Researcher: The target is a tetratricopeptide repeat protein from Erwinia amylovora, possibly one domain of it. Repeats of this family are helix pairs that often serve as docking surfaces for other proteins. The binder is a nanobody of 117 residues, and the starting design is the first reference, the best design so far. Numbering is sequential along each chain, not an antibody scheme.
Target sequence: SGQDSMLPLAKSLFQHLLKQDDRNSELWLKLSGLYNMAHDLAREERCLQNAIQRDAANAVNILRMATVYSHTGRLEEAKALCQKALKGQLSAI
Starting nanobody sequence: QVQLAESGGGLVQPGGSLRLSCSASGGIDSIDIIGWYRQAPGKQRELVASILVRGSGTTNYADSVKGRFTISRDNVEKRVYLEMNNLKPEDTAVYYCNADRRVFEYWGQGTQVTVSS

Modelled complex:
């Protein structure tokens, strides 16, 4: 319940910061978390797309998107995303 | 800047149906997400449904409306619809269209839906 009363304030803050600099992957990831808490899968997915576009190798962004795919019945997309991330990590070695 | 226009509200008996429509100035092609929220007197505004207009078309619904409400987009008419079936008195509220373009959030003026005998 405490988190519910803080959601509009936190959302407004992250939106304000992103208006000043929308290239920050972490802010997009944090905003996606607020939409997750609000049970808005569509907005969560859009925010994660933006986070990944700004930091494609970040495992947290990828795992969060794979979770969204899994929860929306897109299991093959989730598997493919995770496999791509693992290959990228191996290639960097 | 985006201006949103809702239509389709009204008075309906329990079990009835309504279709709400939302359009955006400049068309929905520039909009990432369109959603419907509702607010009953004395209650907080709550998410009813949303759709990722650009991209996958991912939809989301509040538990209280799943199976009864359907959000969809019409790329020909450039509108987003909320089909509301099997309406109940607890669905009575002002319904707002809401849209996100990047980080910018826009709201319509709202349309009243009243479900009453």
């Amino acid at each position: 319940s405490g988190q519910d009363s803080m959601l509009p304030l936190a959302k407004s803050l992250f939106q304000h910061l992103l208006k000043q600099d929308d290239r920050n992957s972490e802010l997009w990831l944090k905003l996606s978390g607020l939409y997750n808490m609000a049970h808005d899968l569509a907005r969560e997915e859009r925010c994660l797309q933006n986070a990944i576009q700004r930091d494609a190798a970040n495992a947290v962004n990828i795992l969060r998107m794979a979770t969204v795919y899994s929860h929306t019945g897109r299991l093959e997309e989730a598997k493919a995303l995770c496999q791509k991330a693992l290959k990228g990590q191996l290639s960097a070695i | 800047q985006v201006q949103l226009a809702e239509s389709g509200g009204g008075l309906v008996q329990p079990g009835g149906s309504l279709r709400l429509s939302c359009s955006a100035s400049g068309g929905i092609d520039s909009i990432d997400i369109i959603g419907w929220y509702r607010q009953a007197p004395g209650k907080q505004r709550e998410l009813v449904a949303s759709i990722l207009v650009r991209g996958s078309g991912t939809t989301n619904y509040a538990d209280s409306v799943k199976g009864r409400f359907t959000i969809s987009r019409d790329n020909v008419e450039k509108r987003v619809y909320l089909e509301m079936n099997n309406l109940k008195p607890e669905d009575t509220a002002v319904y707002y269209c809401n849209a996100d373009r990047r980080v910018f959030e826009y709201w319509g003026q709202g349309t009243q839906v009243t479900v009453s005998s």
What does the site look like?

Modeller: It is mostly helical and rich in charge. Target K11, K19, R43, R46 and R54 are basic, D22, D40 and E45 are acidic, and L18, W28, L41 and A42 offer apolar surface. The nanobody meets it with all three CDR loops and some framework. Every structure here is a computed model, and each stated effect on binding comes from a computed interface score, not an experiment.

Researcher: Start in CDR3 with F104L. In the reference, F104 lies against target K19. Does a leucine do the same job?

Modeller: The mutant is inferior by the score, by a plain margin. Its modelled placement is too uncertain to read new contacts. Leucine stays apolar but loses the aromatic ring, which probably suits the lysine better. F104 stays.

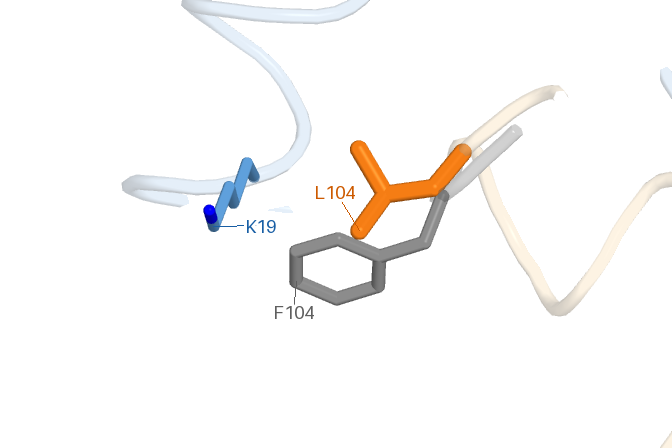
Close-up of the edit F104L beside target K19, with the old side chain gray, the new one orange and the target residue blue. Throughout, dashed lines are the polar contacts of just the one model drawn; the discussion ignores those that don't recur across predictions.

Researcher: Next is D32Y in CDR1. D32 forms a salt bridge with target R46 and rests against it. What happens with tyrosine there?

Modeller: The predicted effect is strongly negative, and again the model gives no trustworthy position for the new side chain. Tyrosine has no negative charge to pair with R46, which is the likely reason. The reference keeps D32.

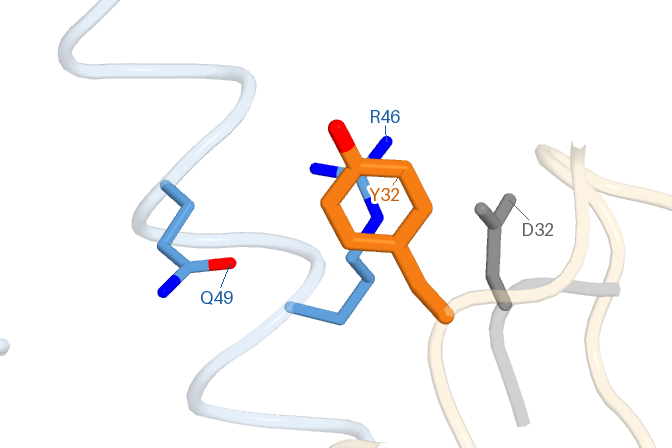
Close-up of the edit D32Y near target R46 and Q49.

Researcher: Now a triple mutant, I33L+S50G+V103E. I33 in CDR1 covers target A42, R43 and R46; S50 in CDR2 hydrogen-bonds to target D40; V103 in CDR3 sits against target L18, K19 and W28.

Modeller: By the score this one is far inferior, with no reliable pose for any of the three. One plausible contributor is V103E, which brings a charge to apolar L18 and W28, but the edits come together and none can be blamed alone. The reference is unchanged.

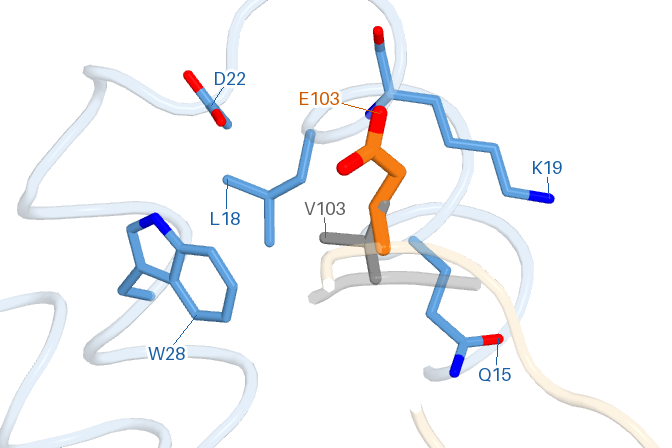
Close-up of the edit V103E, laid onto the earlier design's pose, with target Q15, L18, K19, D22 and W28.

Researcher: Take position 33 by itself, then: I33V. The isoleucine covers target A42, R43 and R46. What does a shorter side chain do?

Modeller: The mutant is far superior by the score, so V33 enters the reference. The valine keeps all three neighbours. Elsewhere, binder T58 no longer lies against target A42, and binder R54 comes near target R46, a pairing of like charges. Those contacts don't explain the size of the gain; perhaps the smaller side chain simply fits better.

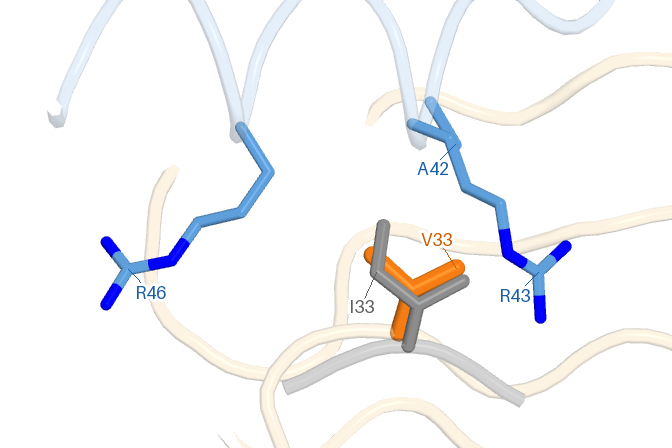
Close-up of the edit I33V with target A42, R43 and R46.

Researcher: With V33 in place, consider V33F+A99D+E105W. V33 keeps the contacts just described, A99 in CDR3 only grazes target R43, and E105, also in CDR3, forms a salt bridge with target K11.

Modeller: The predicted effect is negative, and large. No new contact can be read with confidence. E105W gives up the charge that pairs with K11, and V33F puts a much bulkier group at 33; either may contribute, but the combination doesn't separate them. All three edits are dropped.

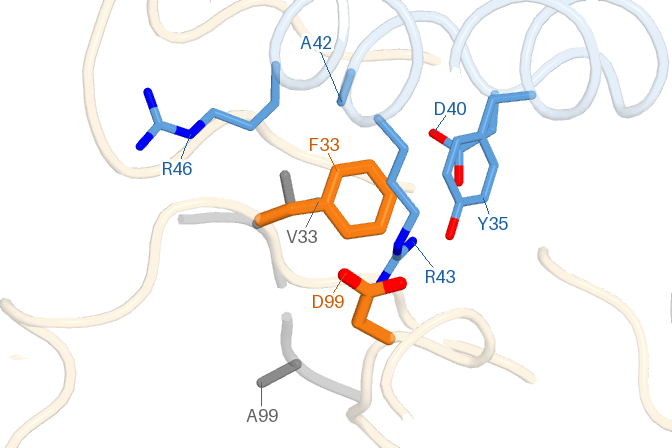
Close-up of the edits V33F and A99D, laid onto the earlier design's pose, with target Y35, D40, A42, R43 and R46.

Researcher: Another triple: V53I+R54K+F104Y. In CDR2, V53 has no steady target contact, and binder R54 sits near target R46 with the same charge. F104 lies against target K19.

Modeller: This mutant is plainly superior, and the reference takes up all three edits. Y104 still lies against K19, so the aromatic contact survives. K54 moves away from R46 and lightly meets target Q49, while I53 still has no steady partner. Less repulsion around R46 may help, though the credit can't be assigned to one edit. Binder R102 now comes close to target R54, another like-charged pair.

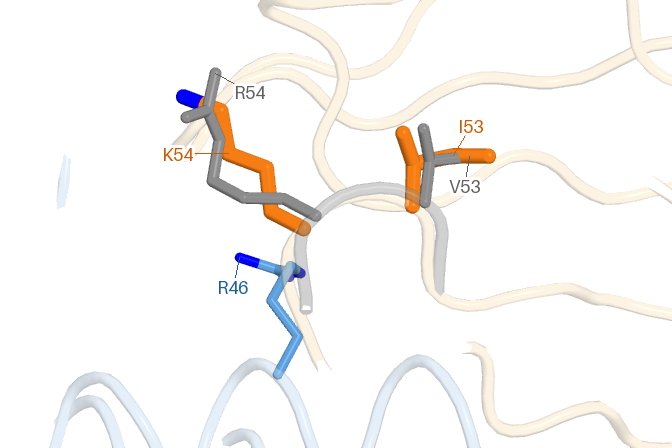
Close-up of the edits R54K and V53I with target R46.

Researcher: Back to CDR1 with V33Q. V33 still covers target A42, R43 and R46. Can a polar side chain replace it?

Modeller: Not according to the prediction: the mutant is far inferior, and the glutamine has no dependable pose. A polar amide is probably a poor substitute for an apolar side chain beside A42. V33 remains.

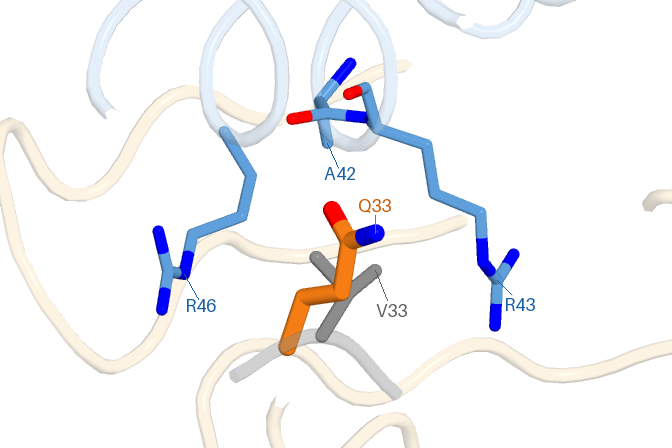
Close-up of the edit V33Q with target A42, R43 and R46.

Researcher: What about R102S in CDR3? R102 has a salt bridge with target D22, its backbone hydrogen-bonds to target R46, and its charge lies close to target R54.

Modeller: The score barely moves, so the reference keeps R102. The serine only brushes target W28. Losing the attraction to D22 may be offset by losing the repulsion from R54.

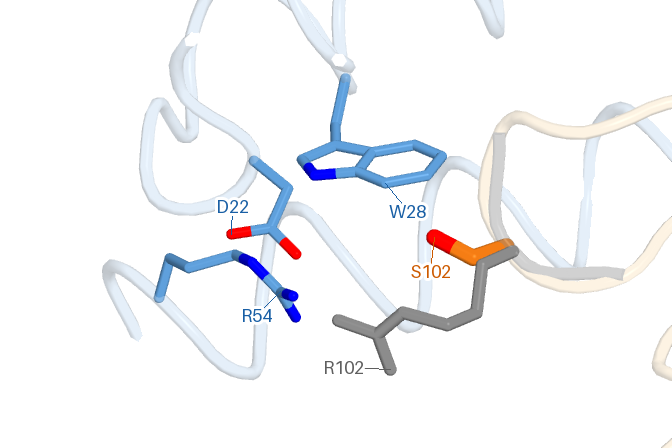
Close-up of the edit R102S with target D22, W28 and R54.

Researcher: And R102N, at the same residue, with the same three interactions at stake?

Modeller: No real change here either, and the edit isn't adopted. Asparagine hydrogen-bonds to D22 in place of the salt bridge. It is also uncharged, so the same trade between attraction and repulsion could apply.

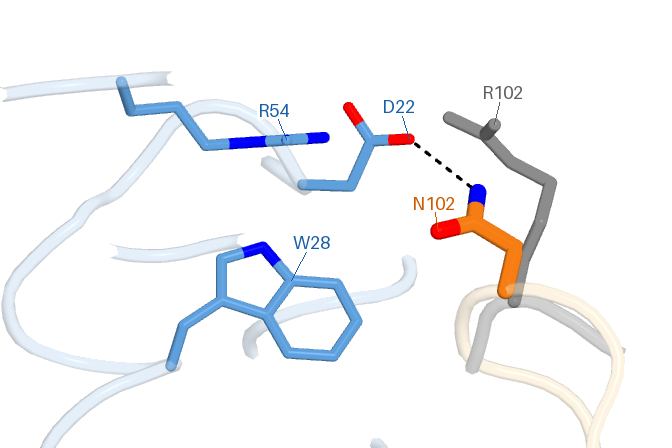
Close-up of the edit R102N with target D22, W28 and R54.

Researcher: Then I34L+R101V+R102G. I34 in CDR1 and R101 in CDR3 have no steady target contact; R102 has the interactions already listed.

Modeller: The predicted effect is neutral, and the reference stands. L34 makes slight contact with target R43, V101 reaches nothing steadily, and G102 just skims W28. With two of the original residues idle at the interface, a flat result is unsurprising, though offsetting effects can't be excluded.

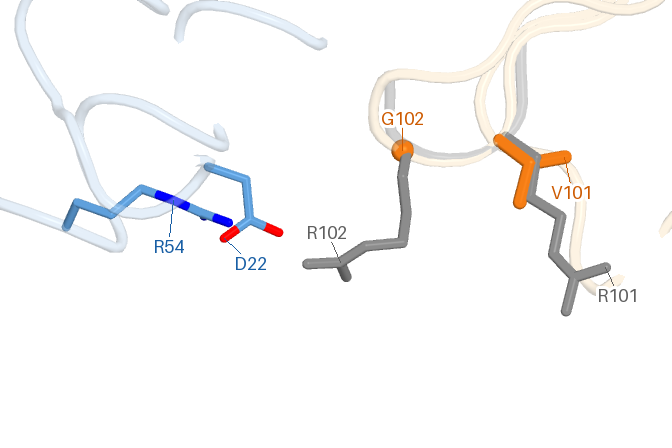
Close-up of the edits R102G and R101V with target D22 and R54.

Researcher: At the edge of CDR3, try E105Q. The glutamate's partner is target K11.

Modeller: This mutant is level with the reference, which keeps E105. The salt bridge to K11 gives way to a hydrogen bond with target Y35. One polar interaction seems to make up for the other.

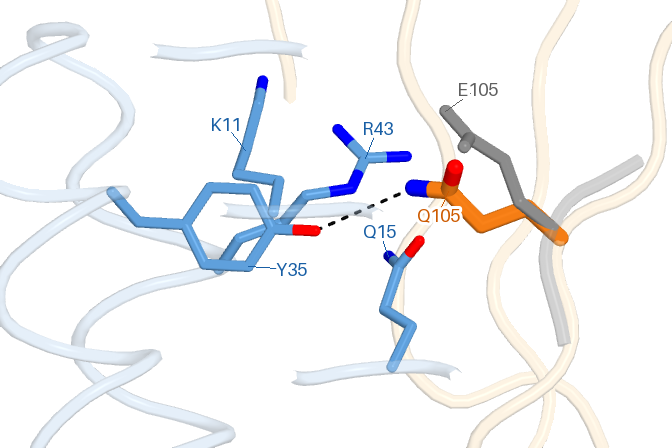
Close-up of the edit E105Q with target K11, Q15, Y35 and R43.

Researcher: Next, V33I+R101E+R102K. V33 covers A42, R43 and R46, R101 is without a steady contact, and R102 pairs with D22 while sitting near target R54.

Modeller: By the score it is far inferior, and nothing is carried over. I33 touches the same three residues as V33, E101 finds no steady partner, and K102 loses the contacts of R102. Since I33V alone gives a large gain earlier, its reversal probably accounts for part of the loss, but the other two edits may add to it.

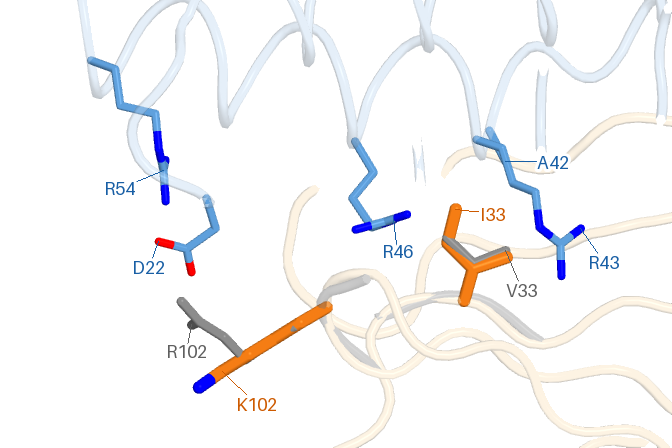
Close-up of the edits V33I and R102K with target D22, A42, R43, R46 and R54.

Researcher: A99L comes next. The alanine has only a light contact with target R43. Does a larger apolar group gain anything?

Modeller: The predicted effect is negative, plainly though not drastically. L99 also meets R43 only lightly, so the added bulk brings no new contact. The contacts don't show why it costs anything. A99 stays.

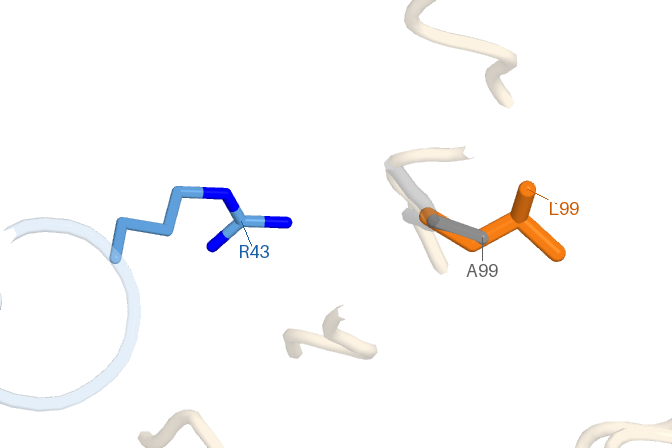
Close-up of the edit A99L with target R43.

Researcher: Now D32W+S50K+L52S. D32 holds its salt bridge with target R46, S50 hydrogen-bonds to D40, and L52 in CDR2 covers target A42, E45 and R46.

Modeller: The mutant is far inferior, and its new side chains can't be placed with confidence. Tryptophan, like tyrosine before it, lacks the charge that answers R46, a likely part of the loss. The shares of S50K and L52S stay unknown, and the reference doesn't change.

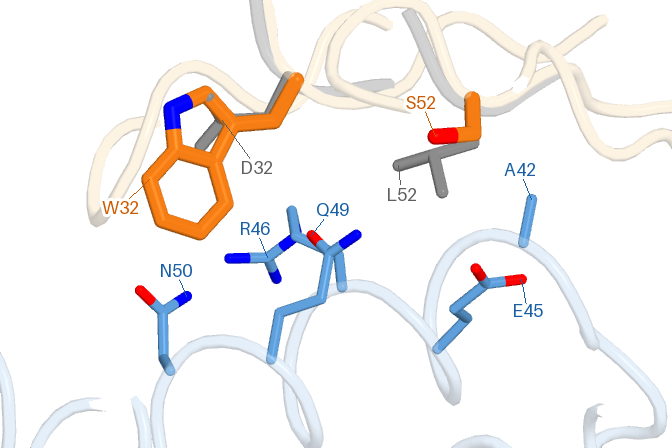
Close-up of the edits D32W and L52S, laid onto the earlier design's pose, with target A42, E45, R46, Q49 and N50.

Researcher: And D32Y+L52D+T58S? D32 and L52 have the roles just given; T58 in CDR2 rests on target L41 and hydrogen-bonds to target E45 and R74.

Modeller: Again the predicted effect is strongly negative, with no reliable contacts to report. D32Y alone already costs a great deal, so it probably weighs here too. What L52D and T58S contribute can't be separated. None is kept.

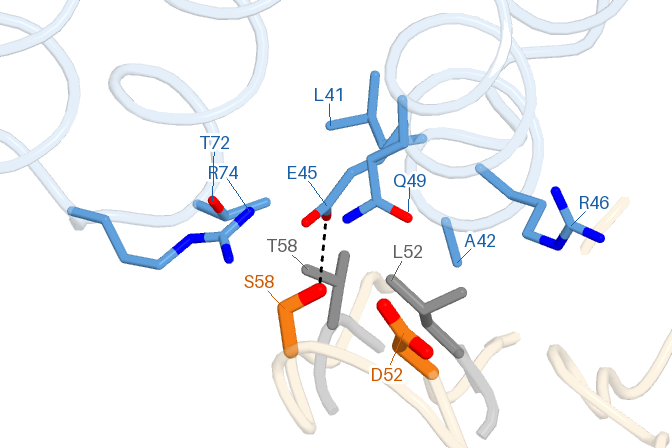
Close-up of the edits T58S and L52D with target L41, A42, E45, R46, Q49, T72 and R74.

Researcher: Consider K54R+R101L+R102G. K54 has a slight contact with target Q49, R101 has no steady one, and R102 has its usual interactions with D22, R46 and R54.

Modeller: This mutant is far inferior, so the reference holds. R54 in the binder still meets Q49 only slightly, L101 has no steady contact, and G102 skims target Q15, W28 and R46. Binder D100 also stops resting against target R43. The visible changes look too small to explain so large a drop, and no single edit can be blamed.

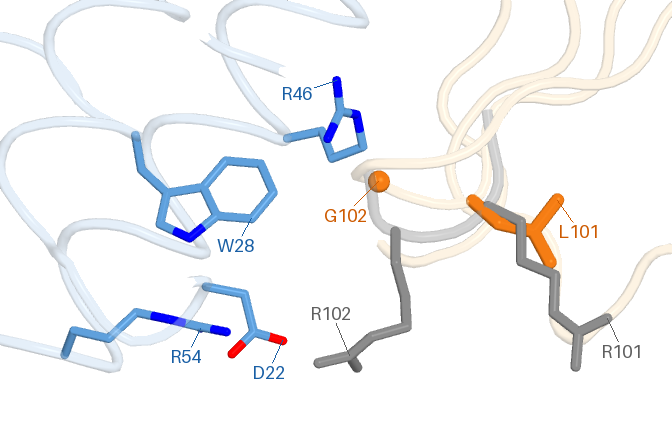
Close-up of the edits R102G and R101L with target D22, W28, R46 and R54.

Researcher: Which design is best overall, then?

Modeller: The reference that carries I33V+V53I+R54K+F104Y. It is far superior to the starting design by the score, and its modelled interface is moderately confident.
Final nanobody sequence: QVQLAESGGGLVQPGGSLRLSCSASGGIDSIDVIGWYRQAPGKQRELVASILIKGSGTTNYADSVKGRFTISRDNVEKRVYLEMNNLKPEDTAVYYCNADRRVYEYWGQGTQVTVSS

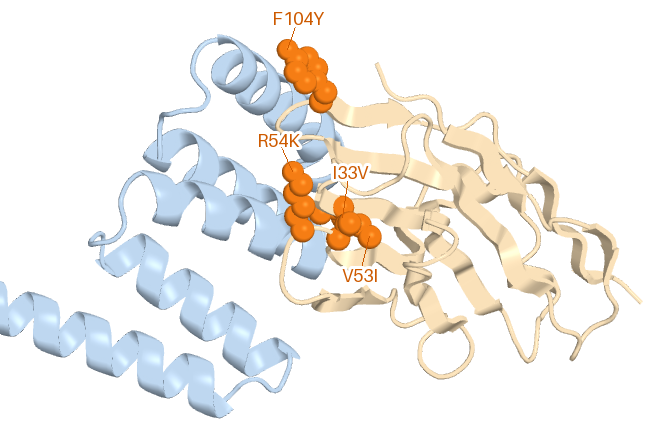
The whole final complex, with the target pale blue, the binder pale orange and the side chains that differ from the start shown as orange spheres.

Researcher: So what does this target want from a binder?

Modeller: The predictions favor an acid at 32, facing target R46: D32Y alone is a large loss, and both combinations that replace D32 fail badly too. At 33 they favor a small, branched apolar side chain. Valine clearly beats isoleucine, glutamine is poor, and leucine and phenylalanine appear only in losing combinations.

At 104, an aromatic ring suits target K19. Leucine is worse, while tyrosine keeps the contact within a winning combination. Position 99 is best left small. Position 105 accepts glutamate or glutamine, and 102 tolerates serine or asparagine; glycine there is neutral in one combination and part of a large loss in another.

Other positions rest on contacts more than on tests. L52 and V103 supply apolar cover, S50 and T58 supply hydrogen bonds, and all four are replaced only in losing combinations. N98 and D100 engage target R43 and are never varied. What to avoid, as far as the predictions go, is losing the acid at 32 or putting a polar side chain at 33. A charge at 103, against L18 and W28, is a reasonable suspicion, not an isolated result.